Our target is uroporphyrinogen decarboxylase, or URO-D, from Sporobacter termitidis. The site combines helices and exposed strands, with many hydrophobic side chains, and our binder is a 91-residue miniprotein. Everything here is computed: the complexes are models, and the binding outcomes are predictions drawn from them.

The target sequence is: MLEDQLEYEDEIAAVCDMFADQQIQALQYFQYAPLPVKRVFFPLHKGMDGFISPKQYEKLYWKPLKKVMLALIDMGVTPFIYTEGRYETRLEQLADVPKGKVLYHFETVDMKEAKRILGNVACISGNLPIALMEFGKKAQVVAYCKYLIDTCAPGGGYIFDFSGSLENTKQENLDAMFDTLDTYK

The starting binder is: GSFFPQFIKIYPGANLIDEDVLNLPKTKMVPPPFLLFPMYIEVPDDLSDDELEKIKKSLKKLIKVAPENSRKVLKQVYRQLFGDDDEYEDD

Backbone model:
């Protein structure tokens, strides 16, 4: 969707809001089963950073998504939002959630900015690059691990994790990651 | 590629999400049917036989009374937990 071509923006927003209501209604009976479900995983959310404005993202994507997230939170369930791509211009919007009720995983964001903006409201996770594990040097892996720990671990609310699914890795890089996690801070 | 979080190390803190959410045992991802925002329901994979039997009975009852959209979600959860069992379709 090109930024200049949203001629029916209000109508699209209304349809997305209606579908969010349908999603909430589809899940309403789930809360009465004695399942110990505390978390729901939302995979691969693209923020379309650089393609649509923050106002368009808020209206067309964030508002309906937040409605579903708030309904889950009201049912005692934690939304876990697993993002893909750049999200820097979305971080301020992601912070507009109830404190302590949401978990975000990031692939390609500045984790210092994510921690600064989200660290008082949500748990954040990510973003050790999987390409670094497969193709990088041991020293690069160690340095990135230390960067994440130094940046994201203070104050807590951080889960150390890869930027995505680790399918291939040099064994020395995996060993170095675990050694760093065991010994650094 | 795969989208499974590994949760390699948890750093809890004062603004922490509820600890029982972070320390969930291994979970089974249960995809529901068509939804605006695709999602997976995380269900612990170490439930006792007694807990599973209670869940099975409850899901069968709810499937009978739930509206169509909710019934689809409940049937998907049932199938993923207990397999393709014709009993839930009749009950």
């Amino acid at each position: 969707m090109l930024e200049d071509q949203l001629e029916y923006e209000d109508e699209i927003a209304a349809v997305c809001d209606m579908f969010a209501d349908q999603q909430i209604q589809a899940l309403q009976y789930f809360q009465y089963a004695p399942l110990p479900v505390k978390r729901v995983f939302f995979p691969l959310h693209k923020g379309m950073d650089g393609f649509i404005s923050p106002k368009q993202y808020e209206k067309l994507y964030w508002k309906p998504l937040k409605k579903v997230m708030l309904a889950l939170i009201d049912m005692g369930v934690t939304p876990f939002i697993y993002t893909e791509g750049r999200y820097e211009t979305r971080l301020e919007q992601l912070a507009d959630v109830p404190k302590g009720k949401v978990l975000y995983h990031f692939e390609t964001v500045d984790m210092k900015e994510a921690k600064r903006i989200l660290g008082n409201v949500a748990c954040i996770s990510g973003n050790l690059p999987i390409a670094l594990m497969e193709f990088g040097k041991k020293a690069q892996v160690v340095a990135y691990c230390k960067y994440l720990i130094d940046t994201c671990a203070p104050g807590g609310g951080y889960i150390f994790d890869f930027s995505g699914s680790l399918e291939n890795t040099k064994q020395e890089n995996l060993d170095a990651m675990f050694d760093t996690l065991d010994t650094y801070k | 590629g795969s989208f499974f979080p590994q949760f390699i190390k948890i750093y809890p803190g004062a603004n922490l999400i509820d600890e029982d959410v972070l320390n969930l045992p291994k979970t089974k991802m249960v995809p529901p049917p068509f939804l605006l925002f695709p999602m997976y329901i995380e269900v612990p994979d170490d439930l006792s036989d007694d807990e599973l039997e209670k869940i099975k009975k409850s899901l069968k009852k709810l499937i009978k009374v739930a509206p169509e959209n909710s019934r689809k979600v409940l049937k998907q959860v049932y199938r993923q937990l207990f397999g393709d069992d014709d009993e839930y379709e009749d009950d």

Each round edits the parent sequence, meaning the best design so far.

## Round 1

The complex with a binder bearing Y11V, V21Q, M29L and P44W is likely far looser than with the parent sequence. In the parent, binder Tyr11 pairs with the target strand at Gly157 and Tyr158, while Val21, Met29 and Pro44 rest against target Arg39, Phe41 and Pro36, respectively. The variant has no reliable modelled placement, so we cannot blame any one edit. We discard it.

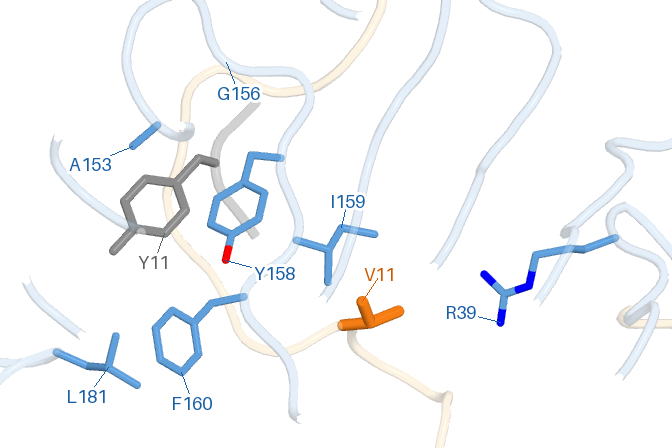
Y11V is laid onto the earlier design's pose near target Ala153 and Tyr158, with the old side chain gray, the new one orange and target residues blue. Only one of the repeated predictions is pictured each time, with dashes for its possible hydrogen bonds; the text goes by what most predictions agree on, which may be fewer bonds.

## Round 2

Bearing the L35P substitution, the binder is predicted to bind much more strongly. This loop position trades target Gln23 for Phe19, and neighbouring binder Phe34 picks up target Gln23 and Ala26. Proline restricts the backbone, so it may hold the loop in a shape that suits this helix. We carry L35P forward.

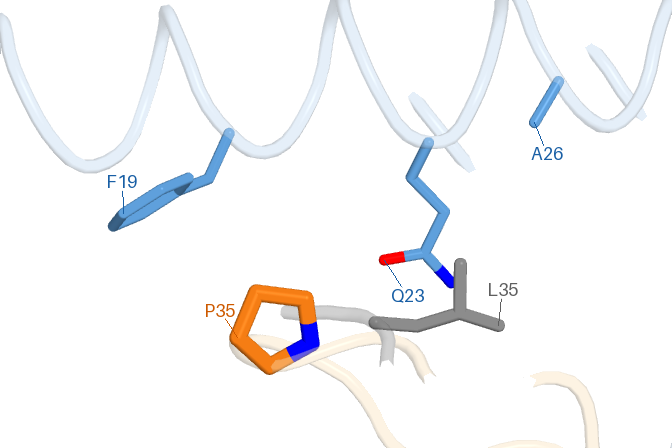
L35P is shown with target Phe19, Gln23 and Ala26.

## Round 3

Benchmarked against the parent sequence, the M39P variant ranks far lower for predicted binding. Binder Met39 sits in a strand, against target Leu27, Val40 and Phe42. Proline keeps Phe42 and meets Gln23, but loses the other two. Its ring may distort the strand just where it begins pairing with the target. Methionine stays.

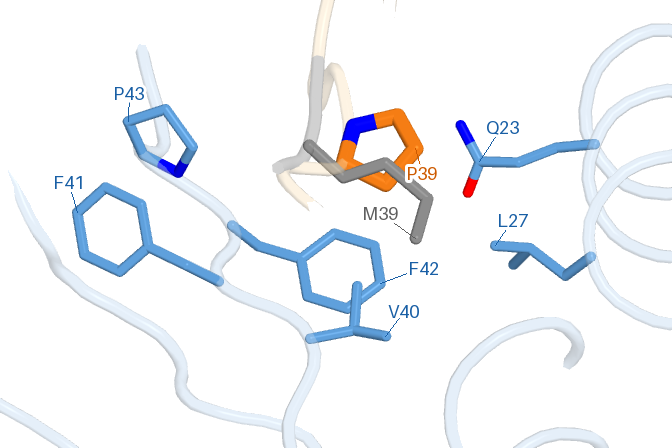
M39P is shown with target Gln23, Leu27, Val40 and Phe42.

## Round 4

With I17V, the complex is likely about as tight as the parent's. The shorter loop residue leaves target Val102, Leu103 and Cys123 for Thr78 and Lys101. One patch of packing appears to substitute for another, and we keep isoleucine.

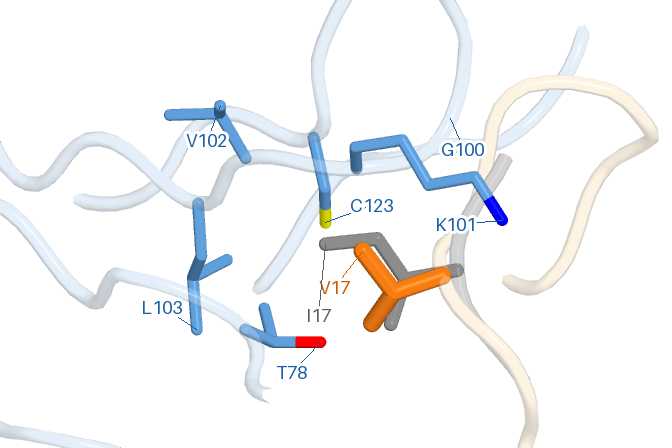
I17V is shown with target Thr78, Lys101, Val102, Leu103 and Cys123.

## Round 5

Bearing M39V, the binder is expected to bind with essentially unchanged strength. Valine gives up target Leu27 but holds Val40 and Phe42. Unlike proline, it suits a strand, which suggests that backbone shape matters more here than reach. The parent sequence stands.

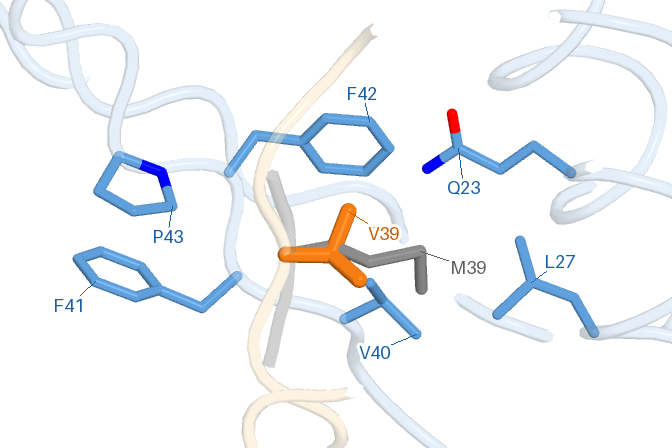
M39V is shown with target Leu27, Val40 and Phe42.

## Round 6

Against the parent sequence, F37V ranks far lower for predicted binding. Binder Phe37 reaches from a loop into a hydrophobic pocket formed by target Phe42, Tyr61, Pro64, Leu65 and Val68. Valine keeps the backbone hydrogen bond to target Gln23, but within the pocket it touches only Phe42. It is probably too small, and we drop it.

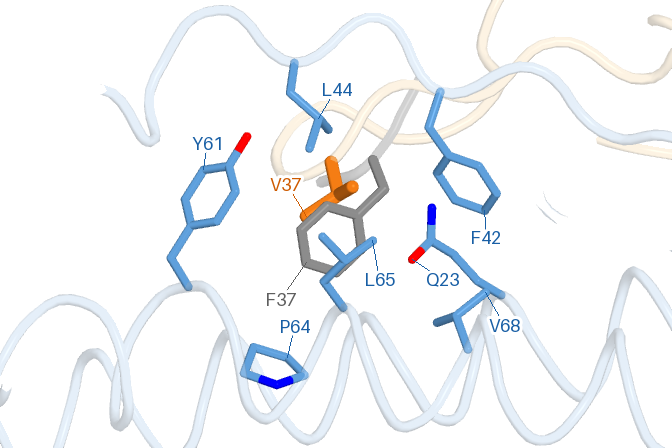
F37V is shown with target Gln23, Phe42, Tyr61, Pro64, Leu65 and Val68.

## Round 7

The complex bearing K54E is likely no different in strength from the parent's. Lys54, in the binder's first helix, has no stable partner on the target, and glutamate simply leans on target Pro34. Neither forms a salt bridge with the target, perhaps explaining why reversing the charge matters so little. We keep lysine.

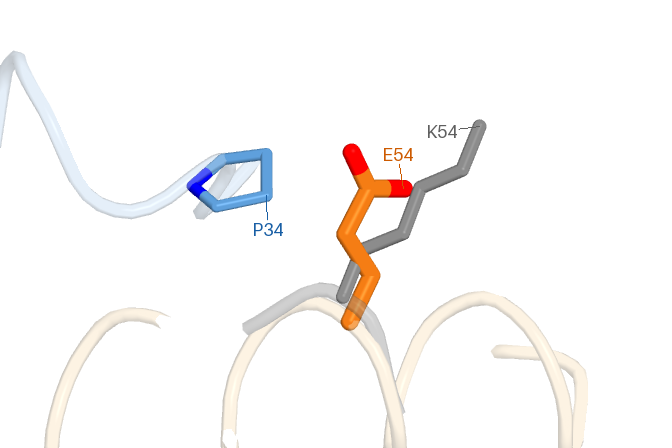
K54E is shown beside target Pro34.

## Round 8

With the F37I substitution, the binder is predicted to bind about as strongly as before. Isoleucine loses target Tyr61 and Val68, but retains Phe42 and also Pro64 and Leu65, which valine misses. Enough hydrophobic reach can apparently stand in for an aromatic ring. Without a gain, phenylalanine stays.

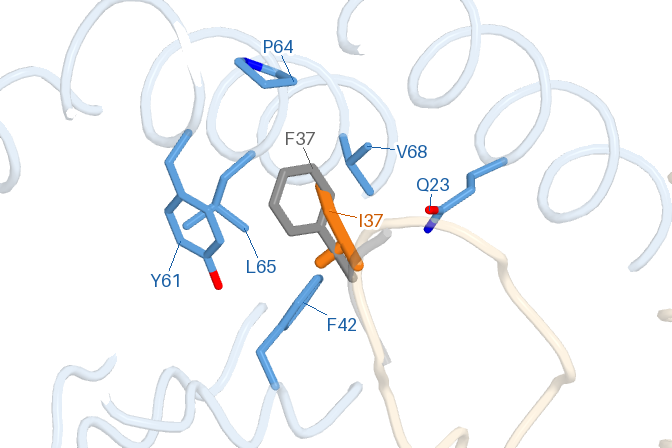
F37I is shown with target Phe42, Tyr61, Pro64, Leu65 and Val68.

## Round 9

Compared with the parent sequence, the variant combining M39V, I41L, E42D and P67D ranks higher for predicted binding. In the binder's strand, Val39 again gives up target Leu27, Leu41 keeps target Phe30 while trading Val37 for Val40, and Asp42 preserves the backbone pairing and salt bridge with target Arg39. In a binder loop, Asp67 replaces packing on target Tyr29 with a hydrogen bond to Gln25.

Elsewhere, binder Leu16 gains a backbone bond to target Cys123. M39V alone was neutral and the others are never isolated, so the credit belongs to the set. All four go forward.

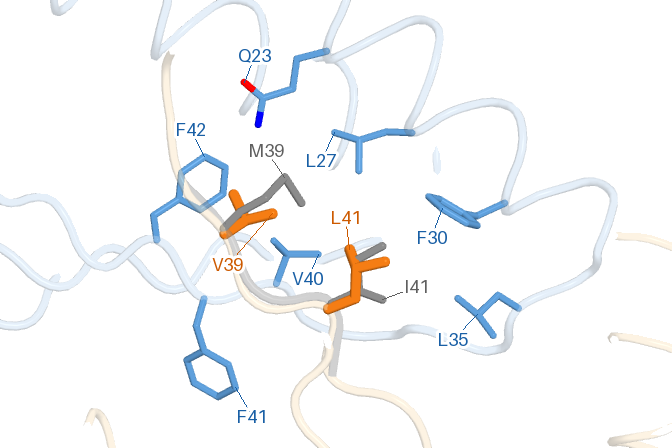
M39V and I41L are shown with target Leu27, Phe30, Val40 and Phe42.

## Round 10

With F37H, the complex is likely looser than with the new parent sequence. Histidine keeps the backbone bond to target Gln23 and touches Tyr61 and Leu65, but loses Phe42, Pro64 and Val68. A smaller, polar ring is plausibly a poor match for this oily pocket, and we set it aside.

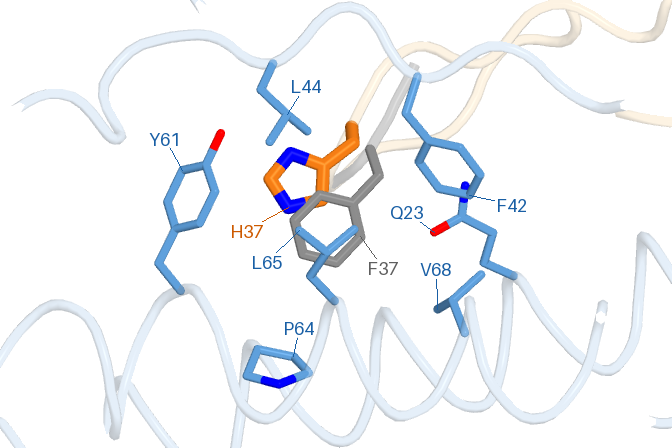
F37H is shown with target Phe42, Tyr61, Pro64, Leu65 and Val68.

## Round 11

Bearing F34R, the binder is predicted to bind less strongly. Its loop residue Phe34 lies across target Gln23, Ala26 and Leu27, whereas arginine finds no lasting contact. A flexible, charged chain probably gains little from this largely nonpolar helix face. Phenylalanine stays.

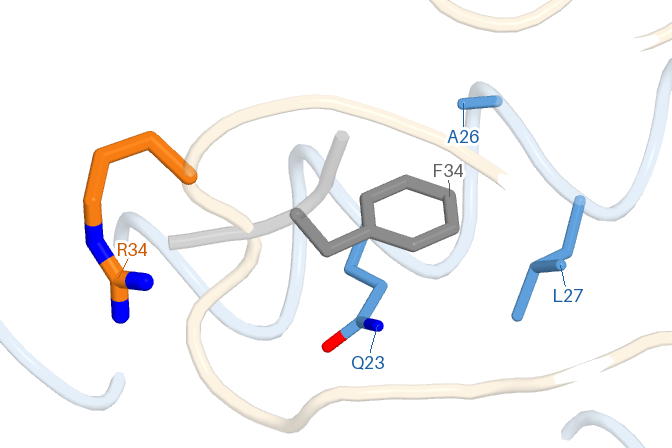
F34R is shown with target Gln23, Ala26 and Leu27.

## Round 12

Benchmarked against the parent sequence, L41W ranks far lower for predicted binding. Tryptophan keeps target Phe30 but loses Val40, and the binder's next residues, Asp42 and Val43, lose packing on target Phe41 and Leu35, respectively. The bulky ring may push the strand out of place. We keep leucine.

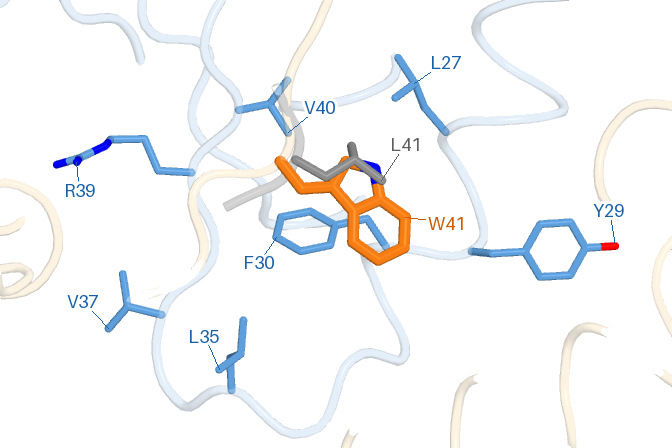
L41W is shown with target Phe30, Leu35 and Val40.

## Round 13

The complex bearing Y11F is likely about as tight as the parent's. Phenylalanine preserves the strand pairing and the packing on target Ala153 and Tyr158, and adds Ile149. The hydroxyl seems dispensable, but removing it brings no advantage, so tyrosine remains.

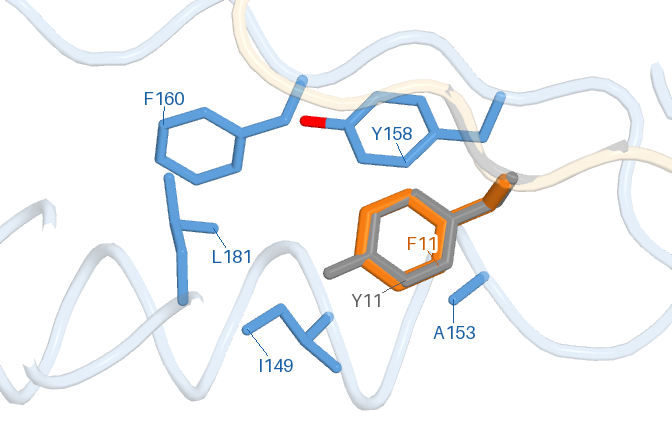
Y11F is shown with target Ile149, Ala153 and Tyr158.

## Round 14

With Y40L, the binder is expected to bind with much the same strength. The side chain shifts from target Pro43 to Phe41, while the backbone stays paired with Phe41. That pairing may be this position's main job. The parent sequence is unchanged.

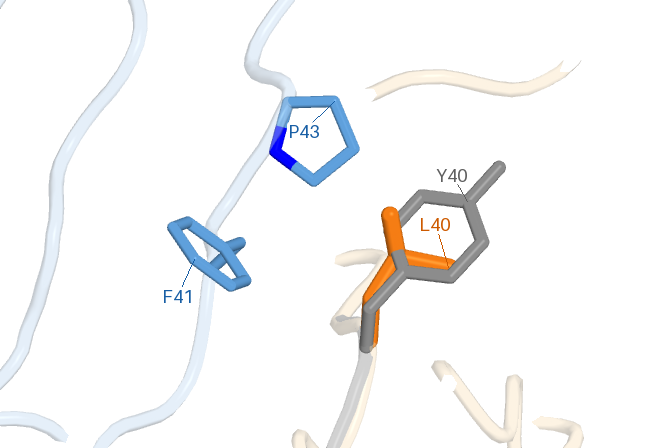
Y40L is shown with target Phe41 and Pro43.

## Round 15

Against the parent sequence, the variant with F7Y, V39Y, P44I and A66I ranks far lower for predicted binding. In the parent, binder Phe7 lies against target Phe41, Phe80 and Ile159, Val39 against Val40 and Phe42, Pro44 against Pro36, and Ala66 against Tyr29. Every edit adds bulk, so crowding is possible, but the variant cannot be placed with confidence and the cause remains open. We discard it.

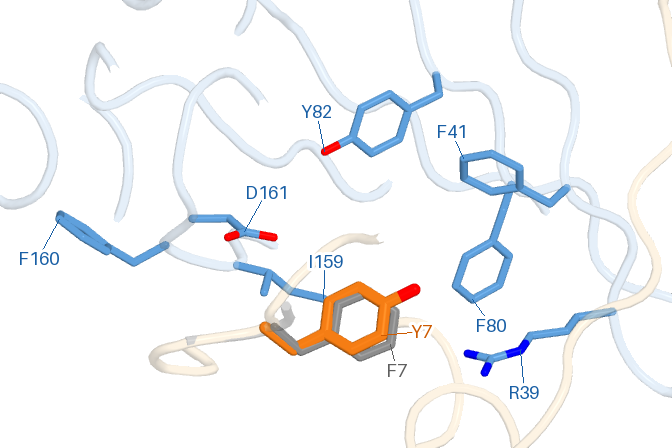
F7Y is shown with target Phe41, Phe80 and Ile159.

## Round 16

The complex bearing P32L is likely tighter than with the parent sequence. Pro32, in a binder strand, has no consistent target contact, and leucine only grazes target Leu27 and Phe30. That hardly explains the gain. Removing proline may let nearby residues settle differently, since binder Leu36 now reaches target Pro64 and binder Tyr40 rests on target Phe41. We keep P32L.

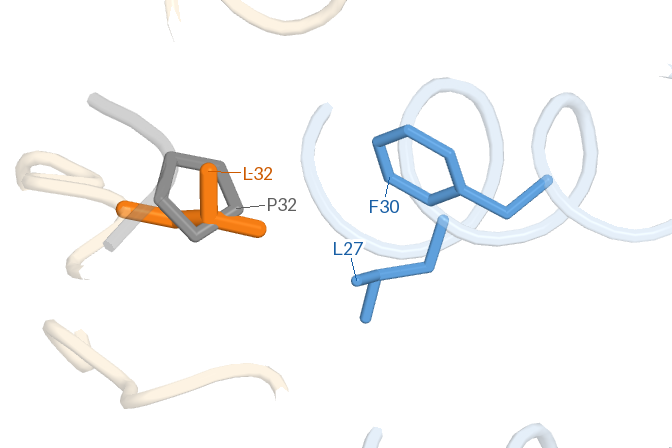
P32L is shown with target Leu27 and Phe30.

## What the target wants

The best design carries P32L, L35P, M39V, I41L, E42D and P67D. It has a confidently modelled interface and is predicted to bind far more strongly than the starting binder.

Its sequence is: GSFFPQFIKIYPGANLIDEDVLNLPKTKMVPLPFPLFPVYLDVPDDLSDDELEKIKKSLKKLIKVADENSRKVLKQVYRQLFGDDDEYEDD

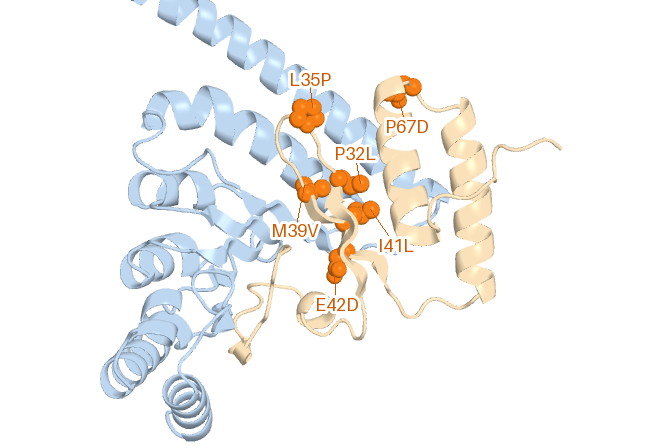
The final complex is shown with the target pale blue, the binder pale orange and the changed side chains as orange spheres.

The predictions favor a binder that pairs with exposed target strands and fills the hydrophobic surfaces beside them. Binder residues 8 to 11 pair with target Gly157, Tyr158 and Phe160, with either tyrosine or phenylalanine at 11. Binder positions 40 and 42 pair with target Phe41 and Arg39. Position 40 accepts tyrosine or leucine, and either acidic residue at 42 makes the salt bridge. The binder's helices cover target Tyr29, Phe30 and Ala33, though that packing is little tested.

In the binder's central loop, the predictions favor phenylalanine at 34, proline at 35, and phenylalanine or isoleucine at 37. Around it, they favor leucine at 32, methionine or valine at 39, and a medium aliphatic residue at 41. They argue against arginine at 34, a small or polar residue at 37, proline at 39 and tryptophan at 41.